# Antibody Fv mutants against a Shewanella 2Fe-2S ferredoxin-type domain-containing protein

Target sequence: MLSMFSAKAVSLTINDTLVVEQASVKQTVLASALAADIVFPHYCQVGSCGACRCQLVSGEVKQLTDSAYVLSAKAIAQGMILACQSVPKSAINIKVNLRQRQLADEPQE

Starting Fv, numbered sequentially along each chain: VH: QVQLVQSGAEVKKPGASVKVSCKAFGYSDVISFMHWVRQAPGQGLEWVGWISLDDDATRYAQKFQGRVTMTRDTSISTAYMELSRLRSDDTAVYYCARIDFTADTMSASWGQGTMVTVSS VL: DIQMTQSPSSVSASVGDRVTIACQASQYIKNLLNWYQQRPGKAPQLLIYAASSLSSGVPSRFSGSGSGTDFTLTINSLQPEDFATYYCQQGLSVLYTFGGGTKLEIK

The predicted pose of the binder on its target:
């Protein structure tokens, strides 16, 4: 009889500084980030809203759904993924934009 | 907080096109979408489509597919909706609505609306 | 497309009353339902997201409940500013849809 093994885990690095040292290969990137108390944008968690989009800088993921429903083909080709629908296959490094952006100056008058 | 200011009212003839602009002011979280929603006089809200303010992906309601194009110009924080081959039942107030996501929180800001009148 | 059915289409009520507005989805949408308030002559405003979470600045007399296909918006102790039209909107599909609206009128 084969022995029972714990679920395989890999490191997940977010924005070069946030590290989830044991992200399960059976959980989504989003689930692992949230379990580690990392603030990560999300809403639908079913791949329909795009709130959890992030850049896969290195490593590989398995995608649970077709991200083209919400991501452009250009973004996908450049490595954009949905964290709520991506499961790590290796150690991964992702970037997610969490900074506020200044839009236009205040309207005049 | 994000404030949205839309372009002014338009009067068009059937068969023409209209391009409505929506300029965003203030600060926003990065992961954002611009929705376009219209409301014919005395009627309810009708979703037209959205554009991702992160990668320009678009989705349009079936009834507008082929007649609507949504774009943006990041250098001036402005989104656009262009509706072509106008007909009288396109007469409506057109709203932009910016949807922002942070953690498990959602917020929305709406423009003041742009009346588009299509008459012969 | 996911169709959203609101009921009633209009309701008359007095200041201080409790009102409940229903919204039904044509298929399962989890808790991904938003409620908007539109006062006469104004743009809509987000009232409730994810079925029950109050948007910033929304008074506690508003509450939302439901999941799956059946959702309700409840307004306790109506105030004059609550006389408006209310819309539900599903956020499960990338192709968003609104309910037909419920107009809340002063009796």
């Amino acid at each position: 009889m084969l022995s029972m093994f714990s679920a395989k885990a890999v490191s997940l690095t977010i924005n070069d500084t946030l590290v989830v040292e044991q992200a399960s290969v059976k959980q989504t990137v989003l689930a692992s980030a949230l379990a580690a108390d990392i603030v990560f944008p999300h809403y639908c968690q079913v791949g329909s809203c795009g709130a959890c989009r992030c850049q896969l800088v290195s490593g590989e993921v398995k995608q649970l759904t077709d991200s083209a429903y919400v991501l452009s083909a250009k973004a996908i080709a450049q490595g954009m993924i949905l964290a709520c629908q991506s499961v790590p296959k290796s150690a991964i490094n992702i970037k997610v934009n969490l900074r506020q952006r200044q839009l236009a100056d205040e309207p005049q008058e | 907080q994000v404030q949205l200011v839309q372009s002014g009212a338009e009067v068009k003839k059937p068969g023409a096109s209209v391009k409505v602009s929506c300029k965003a002011f203030g600060y926003s979280d990065v992961i954002s979408f611009m929705h376009w929603v219209r409301q014919a006089p005395g009627q309810g809200l009708e979703w037209v489509g959205w554009i991702s303010l992160d990668d320009d992906a678009t989705r349009y309601a079936q009834k507008f597919q082929g007649r609507v194009t949504m774009t943006r110009d990041t250098s001036i924080s402005t989104a656009y909706m262009e509706l072509s081959r106008l007909r009288s039942d396109d007469t409506a107030v057109y709203y932009c609505a910016r949807i922002d996501f942070t953690a498990d929180t959602m917020s929305a800001s709406w423009g003041q609306g742009t009346m588009v009148t299509v008459s012969s | 497309d996911i169709q959203m059915t609101q009921s009633p289409s209009s309701v008359s009520a007095s200041v201080g009353d409790r009102v409940t507005i229903a919204c039904q989805a044509s298929q399962y949408i989890k808790n991904l339902l938003n409620w908007y308030q539109q006062r006469p002559g104004k743009a809509p405003q987000l009232l409730i997201y994810a079925a029950s979470s109050l948007s910033s600045g929304v008074p506690s007399r508003f509450s939302g409940s439901g999941s799956g296909t059946d959702f309700t918006l409840t307004i306790n102790s109506l105030q004059p500013e609550d006389f408006a039209t209310y819309y539900c909107q599903q956020g499960l599909s990338v192709l968003y849809t609104f309910g037909g609206g419920t107009k809340l009128e002063i009796k």

All structures and binding effects described here are computed predictions, not measurements.

## The C44–R53 stretch and nearby H42

The first mutant is VH F33Q + VL L95F. VH F33 rests against target C49, G50 and R53, while VL L95 has no stable contact. Predicted effect on the binder's hold: much tighter, making this the running best. VH Q33 hydrogen-bonds to the target C49 backbone, VH F101 gains contact with that cysteine, and VL F95 stays unengaged. The new bond may explain the gain, though neither mutation is tested alone.

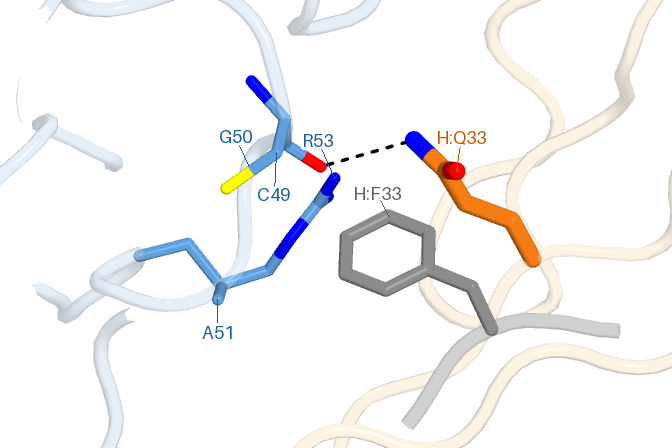
VH F33Q beside target C49, G50, A51 and R53, with the old side chain gray, the new one orange and the target blue. Throughout, dashed lines are the polar contacts of just the one model drawn; only those that persist from model to model count as bonds in the text.

VH M106I + VL K30Y replaces a methionine lying against target Y43 and a lysine that touches target V46 and hydrogen-bonds to the C44 backbone. With this pair, the predicted hold loosens, and both are dropped. The new residues still meet Y43 and V46, but the C44 bond is lost, a plausible cost.

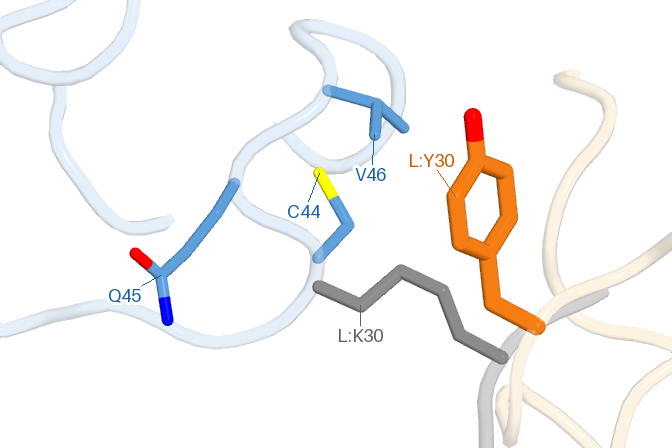
VL K30Y with target C44, Q45 and V46.

VH D104P changes a CDR-H3 aspartate that grazes target H42. Swapping in proline is predicted to leave an about equally good binder, so the running best stands. Proline makes no lasting contact, suggesting that the aspartate adds little.

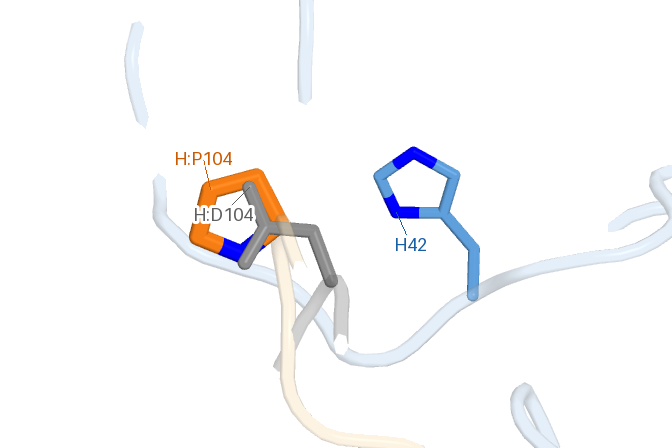
VH D104P near target H42.

## CDR-H2 and the central contacts

In VH D55P + A57S, the outgoing aspartate forms a salt bridge with target R53, hydrogen-bonds to S72 and touches A75. The alanine meets target L71 and S72. Modelled effect on the hold: much looser, and the pair is discarded. VH P55 lies against target A75 and M80, VH S57 keeps only L71, and VH D54 comes off R53. Proline's inability to replace the polar bonds probably matters most.

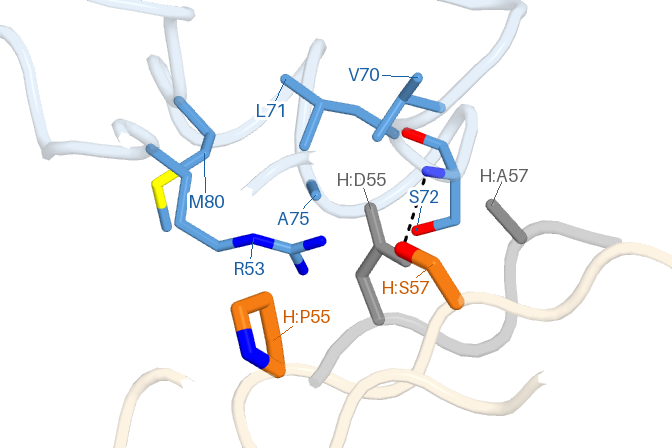
VH D55P + A57S among target R53, L71, S72, A75 and M80.

VH D29E + F101R alters an aspartate hydrogen-bonded to target N97 and a ring nestled against target Y43, C49 and A51. The predicted hold is essentially unchanged, and neither is kept. VH E29 just brushes target Q100, while VH R101 retains the ring's partners, perhaps through its long aliphatic stem and flat tip.

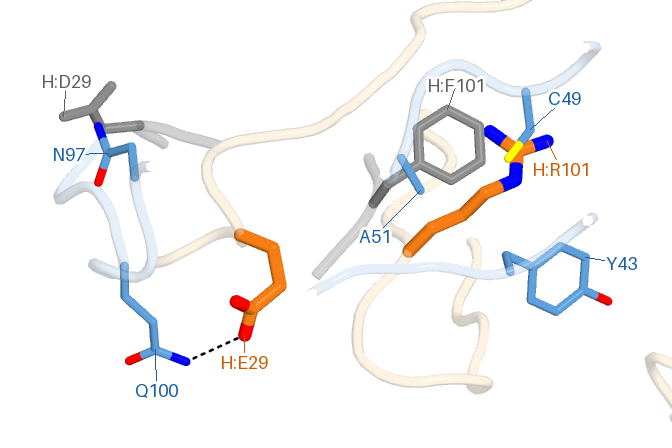
VH D29E + F101R with target Y43, C49, A51, N97 and Q100.

VH S52E + VL Y96I replaces a serine hydrogen-bonded to target R53 and a tyrosine that scarcely reaches target C49. The swap is expected to leave a much weaker binder and is set aside. VH E52 forms a salt bridge with R53, but VH D54 loses its packing there and VH A57 leaves target L71. The longer glutamate may crowd CDR-H2, or the missing VL ring may be responsible.

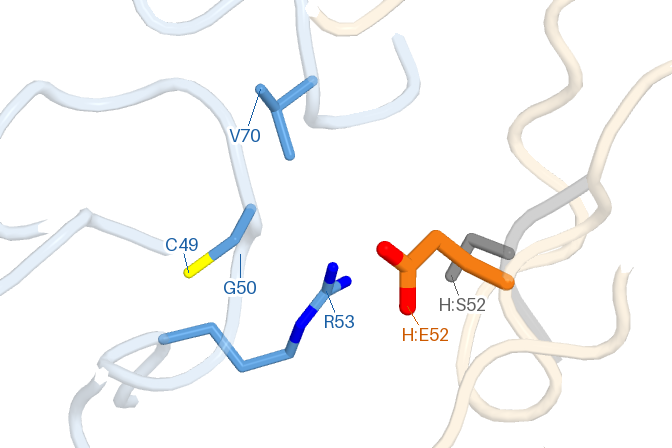
VH S52E with target C49, G50, R53 and V70.

## The V39–Y43 edge and the C-terminal tail

VH D104G removes the side chain from the aspartate that grazes target H42. Predicted effect on the hold: tighter, and this becomes the running best. VH G104 bonds to H42 backbone to backbone, and VH D54 gains a salt bridge with target R101, although VL N34 loses its bond to target Y43. Glycine likely allows a loop shape that aspartate and proline disfavor.

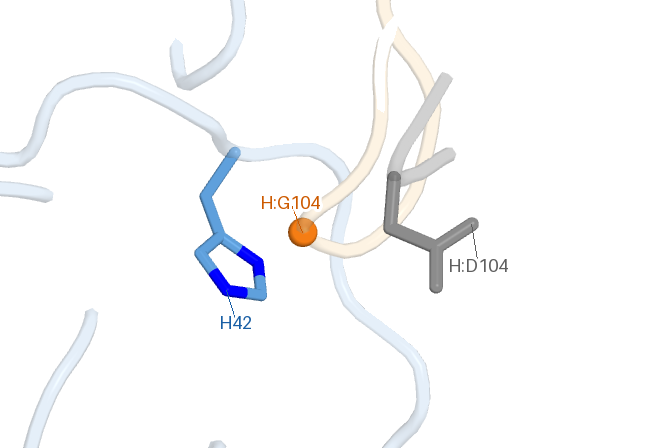
VH D104G near target H42.

VH V30N + VL L32A changes two nonpolar residues. The valine touches target N97 and R99 and bonds through its backbone to R101; the leucine covers target Y43 and C44. With these mutations, the computed hold loosens, so the running best stays. VH N30 only skims target Q100 and R101, and VL A32 has no stable partner. Lost packing at either site could account for this.

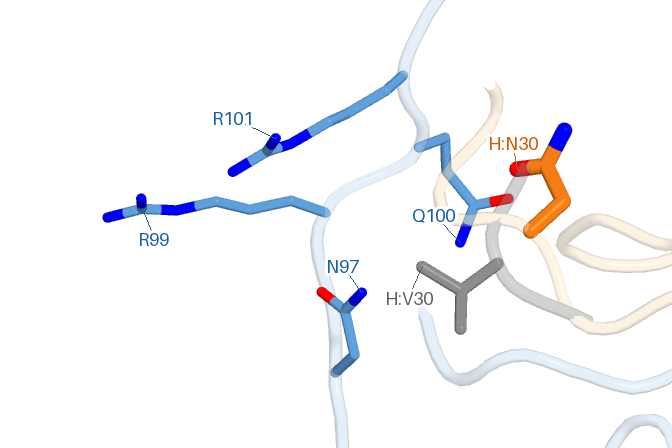
VH V30N with target N97, R99, Q100 and R101.

VH L53Y + A103T replaces a leucine whose backbone bonds to target R101 and an alanine at the fringe of target V39–H42. The swap leaves a predicted weaker binder and is not adopted. VH T103 settles against target V39 and F40, but VH Y53 makes no lasting contact and VH V30 leaves target R99. The losses along the tail may outweigh the added packing.

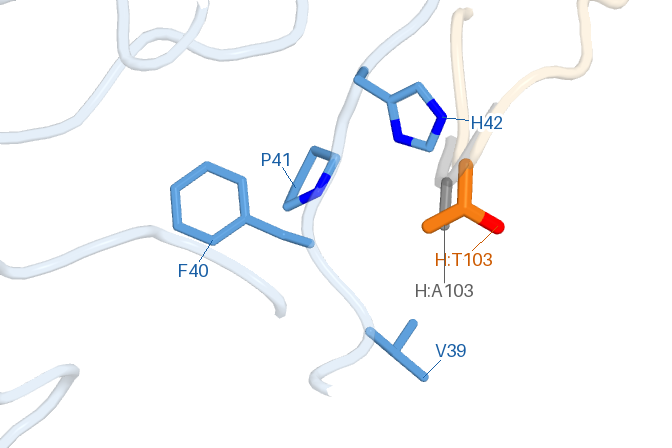
VH A103T beside target V39, F40, P41 and H42.

In VH D29N + VL Y49F, the aspartate starts out grazing target Q100 and R101, and the framework tyrosine leans on target Y43. Predicted effect on the hold: neither clearly tighter nor looser, so neither is retained. VH N29 hydrogen-bonds to Q100 while VL F49 eases off Y43, changes that may cancel.

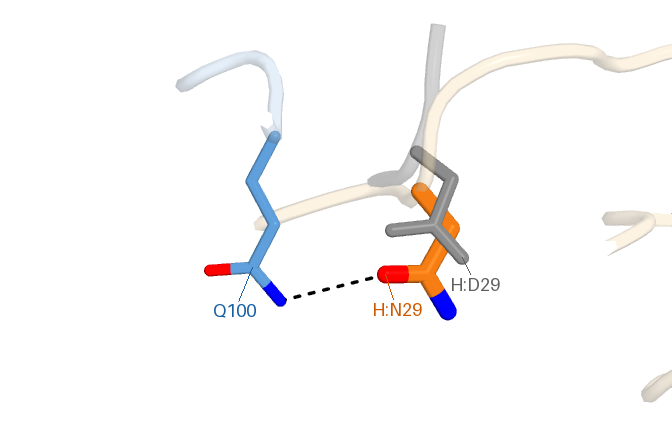
VH D29N near target Q100.

VH M106W enlarges the residue lying against target Y43. With tryptophan, the modelled hold loosens sharply, and methionine stays. The indole touches target H42, Y43 and A51 and bonds to the H42 backbone, yet VH V30 trades target N97, R99 and R101 for P41. The bulky ring seems to buy local contacts by displacing other parts of the interface.

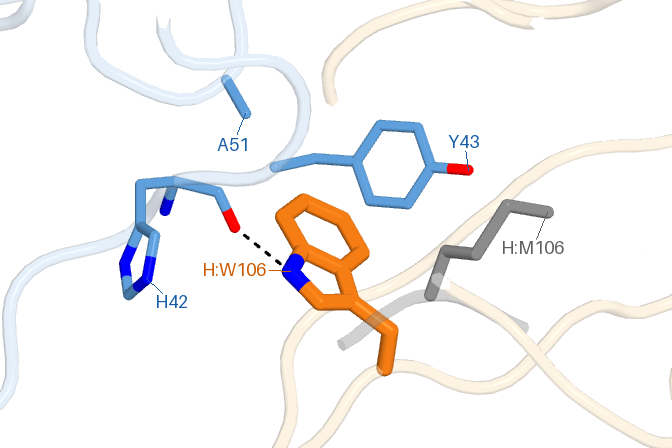
VH M106W with target H42, Y43 and A51.

## The CDR3 loops and their flanks

VH S28T + VL V94P changes a serine that pairs with the target R101 backbone and touches L103, and a valine against target S48 and Y69. The swap is predicted to leave a comparable binder and is not carried forward. VH T28 only skims target Q102 and L103, and VL P94 keeps S48. New contacts may compensate: VH D29 forms a salt bridge with target R99, and VL F95 reaches Y69.

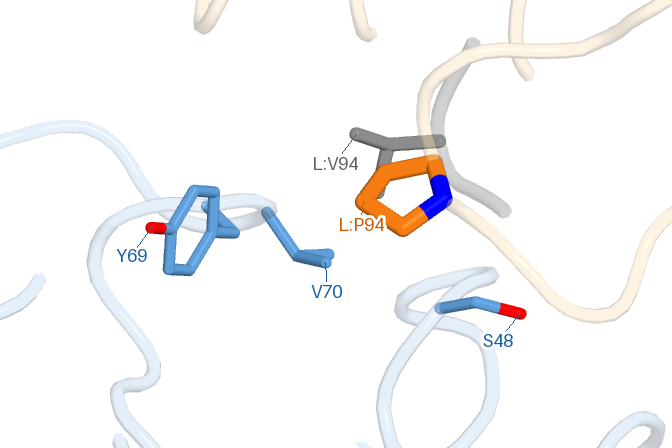
VL V94P with target S48, Y69 and V70.

VH R59M + F101V replaces an arginine bonded to the backbone of helical target residues A68 and Y69, and the ring against target Y43, C49 and A51. Computed effect on the hold: much looser, so the running best stands. VH M59 touches Y69 without those bonds, VH V101 falls short of C49, and VH T102 loses its backbone bond to target H42. Both mutations plausibly contribute.

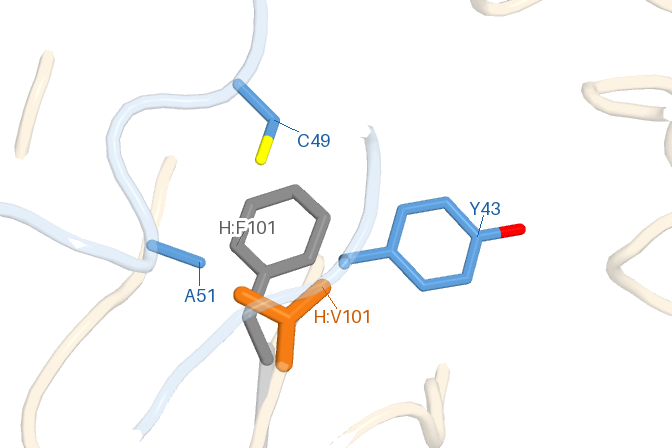
VH F101V with target Y43, C49 and A51.

In VH T102G + VL L92Y, the threonine pairs with the target H42 backbone, while the leucine touches target V46 and bonds through its backbone to S48. With this pair, the predicted hold tightens, giving a new running best. Both replacements keep the same interactions, so the contacts explain neither the gain nor which mutation supplies it.

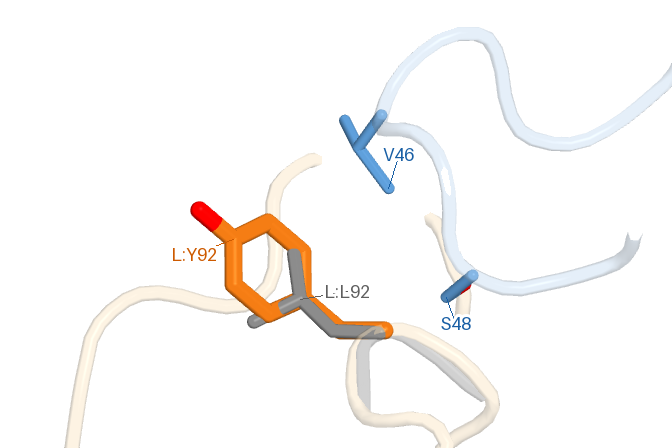
VL L92Y beside target V46 and S48.

VH S28D + VL G91A changes residues whose backbones bond to target R101 and S48, respectively. Swapping them in is expected to leave binding about as strong, and neither is kept. VL A91 preserves its bond, whereas VH D28 disengages. A new salt bridge from VH D29 to target R99 may offset that loss.

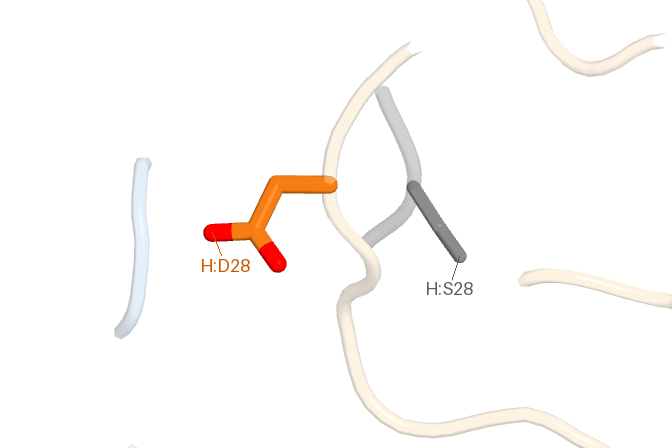
VH S28D, with the old binder laid onto the new pose and no target residue close enough to draw.

VH F101Y + A103T adds a hydroxyl to the ring against target Y43, C49 and A51, and enlarges the alanine bordering target V39–H42. Predicted effect on the hold: about the same, leaving the running best in place. VH Y101 keeps the ring's partners and VH T103 meets V39, so preserved packing probably explains the tolerance.

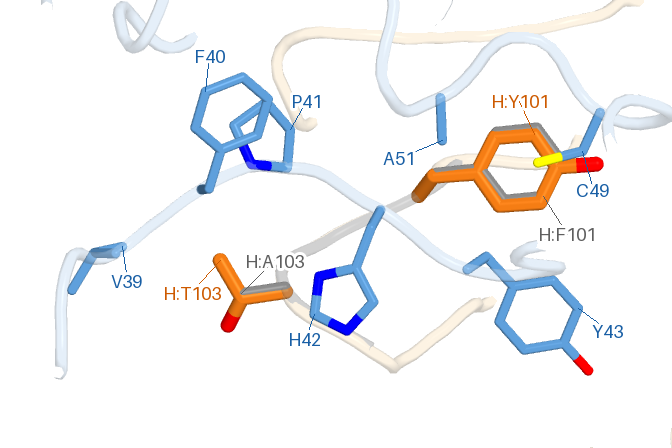
VH F101Y + A103T with target V39–Y43, C49 and A51.

## The whole interface

The best design overall carries VH F33Q + T102G + D104G and VL L92Y + L95F. It is predicted to bind far better than the start, with a confidently modelled interface.

Final Fv: VH: QVQLVQSGAEVKKPGASVKVSCKAFGYSDVISQMHWVRQAPGQGLEWVGWISLDDDATRYAQKFQGRVTMTRDTSISTAYMELSRLRSDDTAVYYCARIDFGAGTMSASWGQGTMVTVSS VL: DIQMTQSPSSVSASVGDRVTIACQASQYIKNLLNWYQQRPGKAPQLLIYAASSLSSGVPSRFSGSGSGTDFTLTINSLQPEDFATYYCQQGYSVFYTFGGGTKLEIK

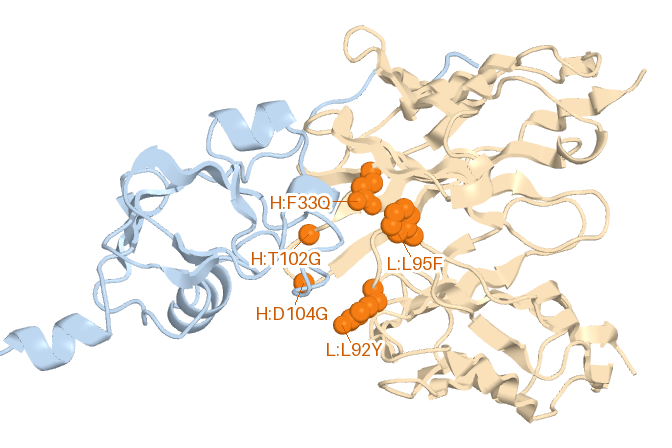
The final complex, with the target pale blue, the binder pale orange and side chains that differ from the start as orange spheres.

The predictions favor polar side chains that reach the target's backbone: glutamine at VH 33 for C49, arginine at VH 59 for A68 and Y69, and lysine at VL 30 for C44. Around target R53 and S72, they favor aspartate at VH 55 with a small serine at VH 52. These preferences are inferred from paired mutations.

Beside target H42, glycine at VH 104 is favored on its own evidence, while glycine at VH 102 is supported only together with tyrosine at VL 92. Target Y43 appears to suit methionine at VH 106, leucine at VL 32, and a VH 101 side chain long enough to reach C49 too, such as phenylalanine, tyrosine or arginine. Along the target's tail, VH 28 and 29 tolerate the changes tried, while the favored designs keep VH V30 and L53.

The predictions argue against tryptophan at VH 106 and, less directly, against proline at VH 55, glutamate at VH 52, and shortening VH 101 or VL 32. An added local contact seems to be worth little to this target when it costs established contacts elsewhere.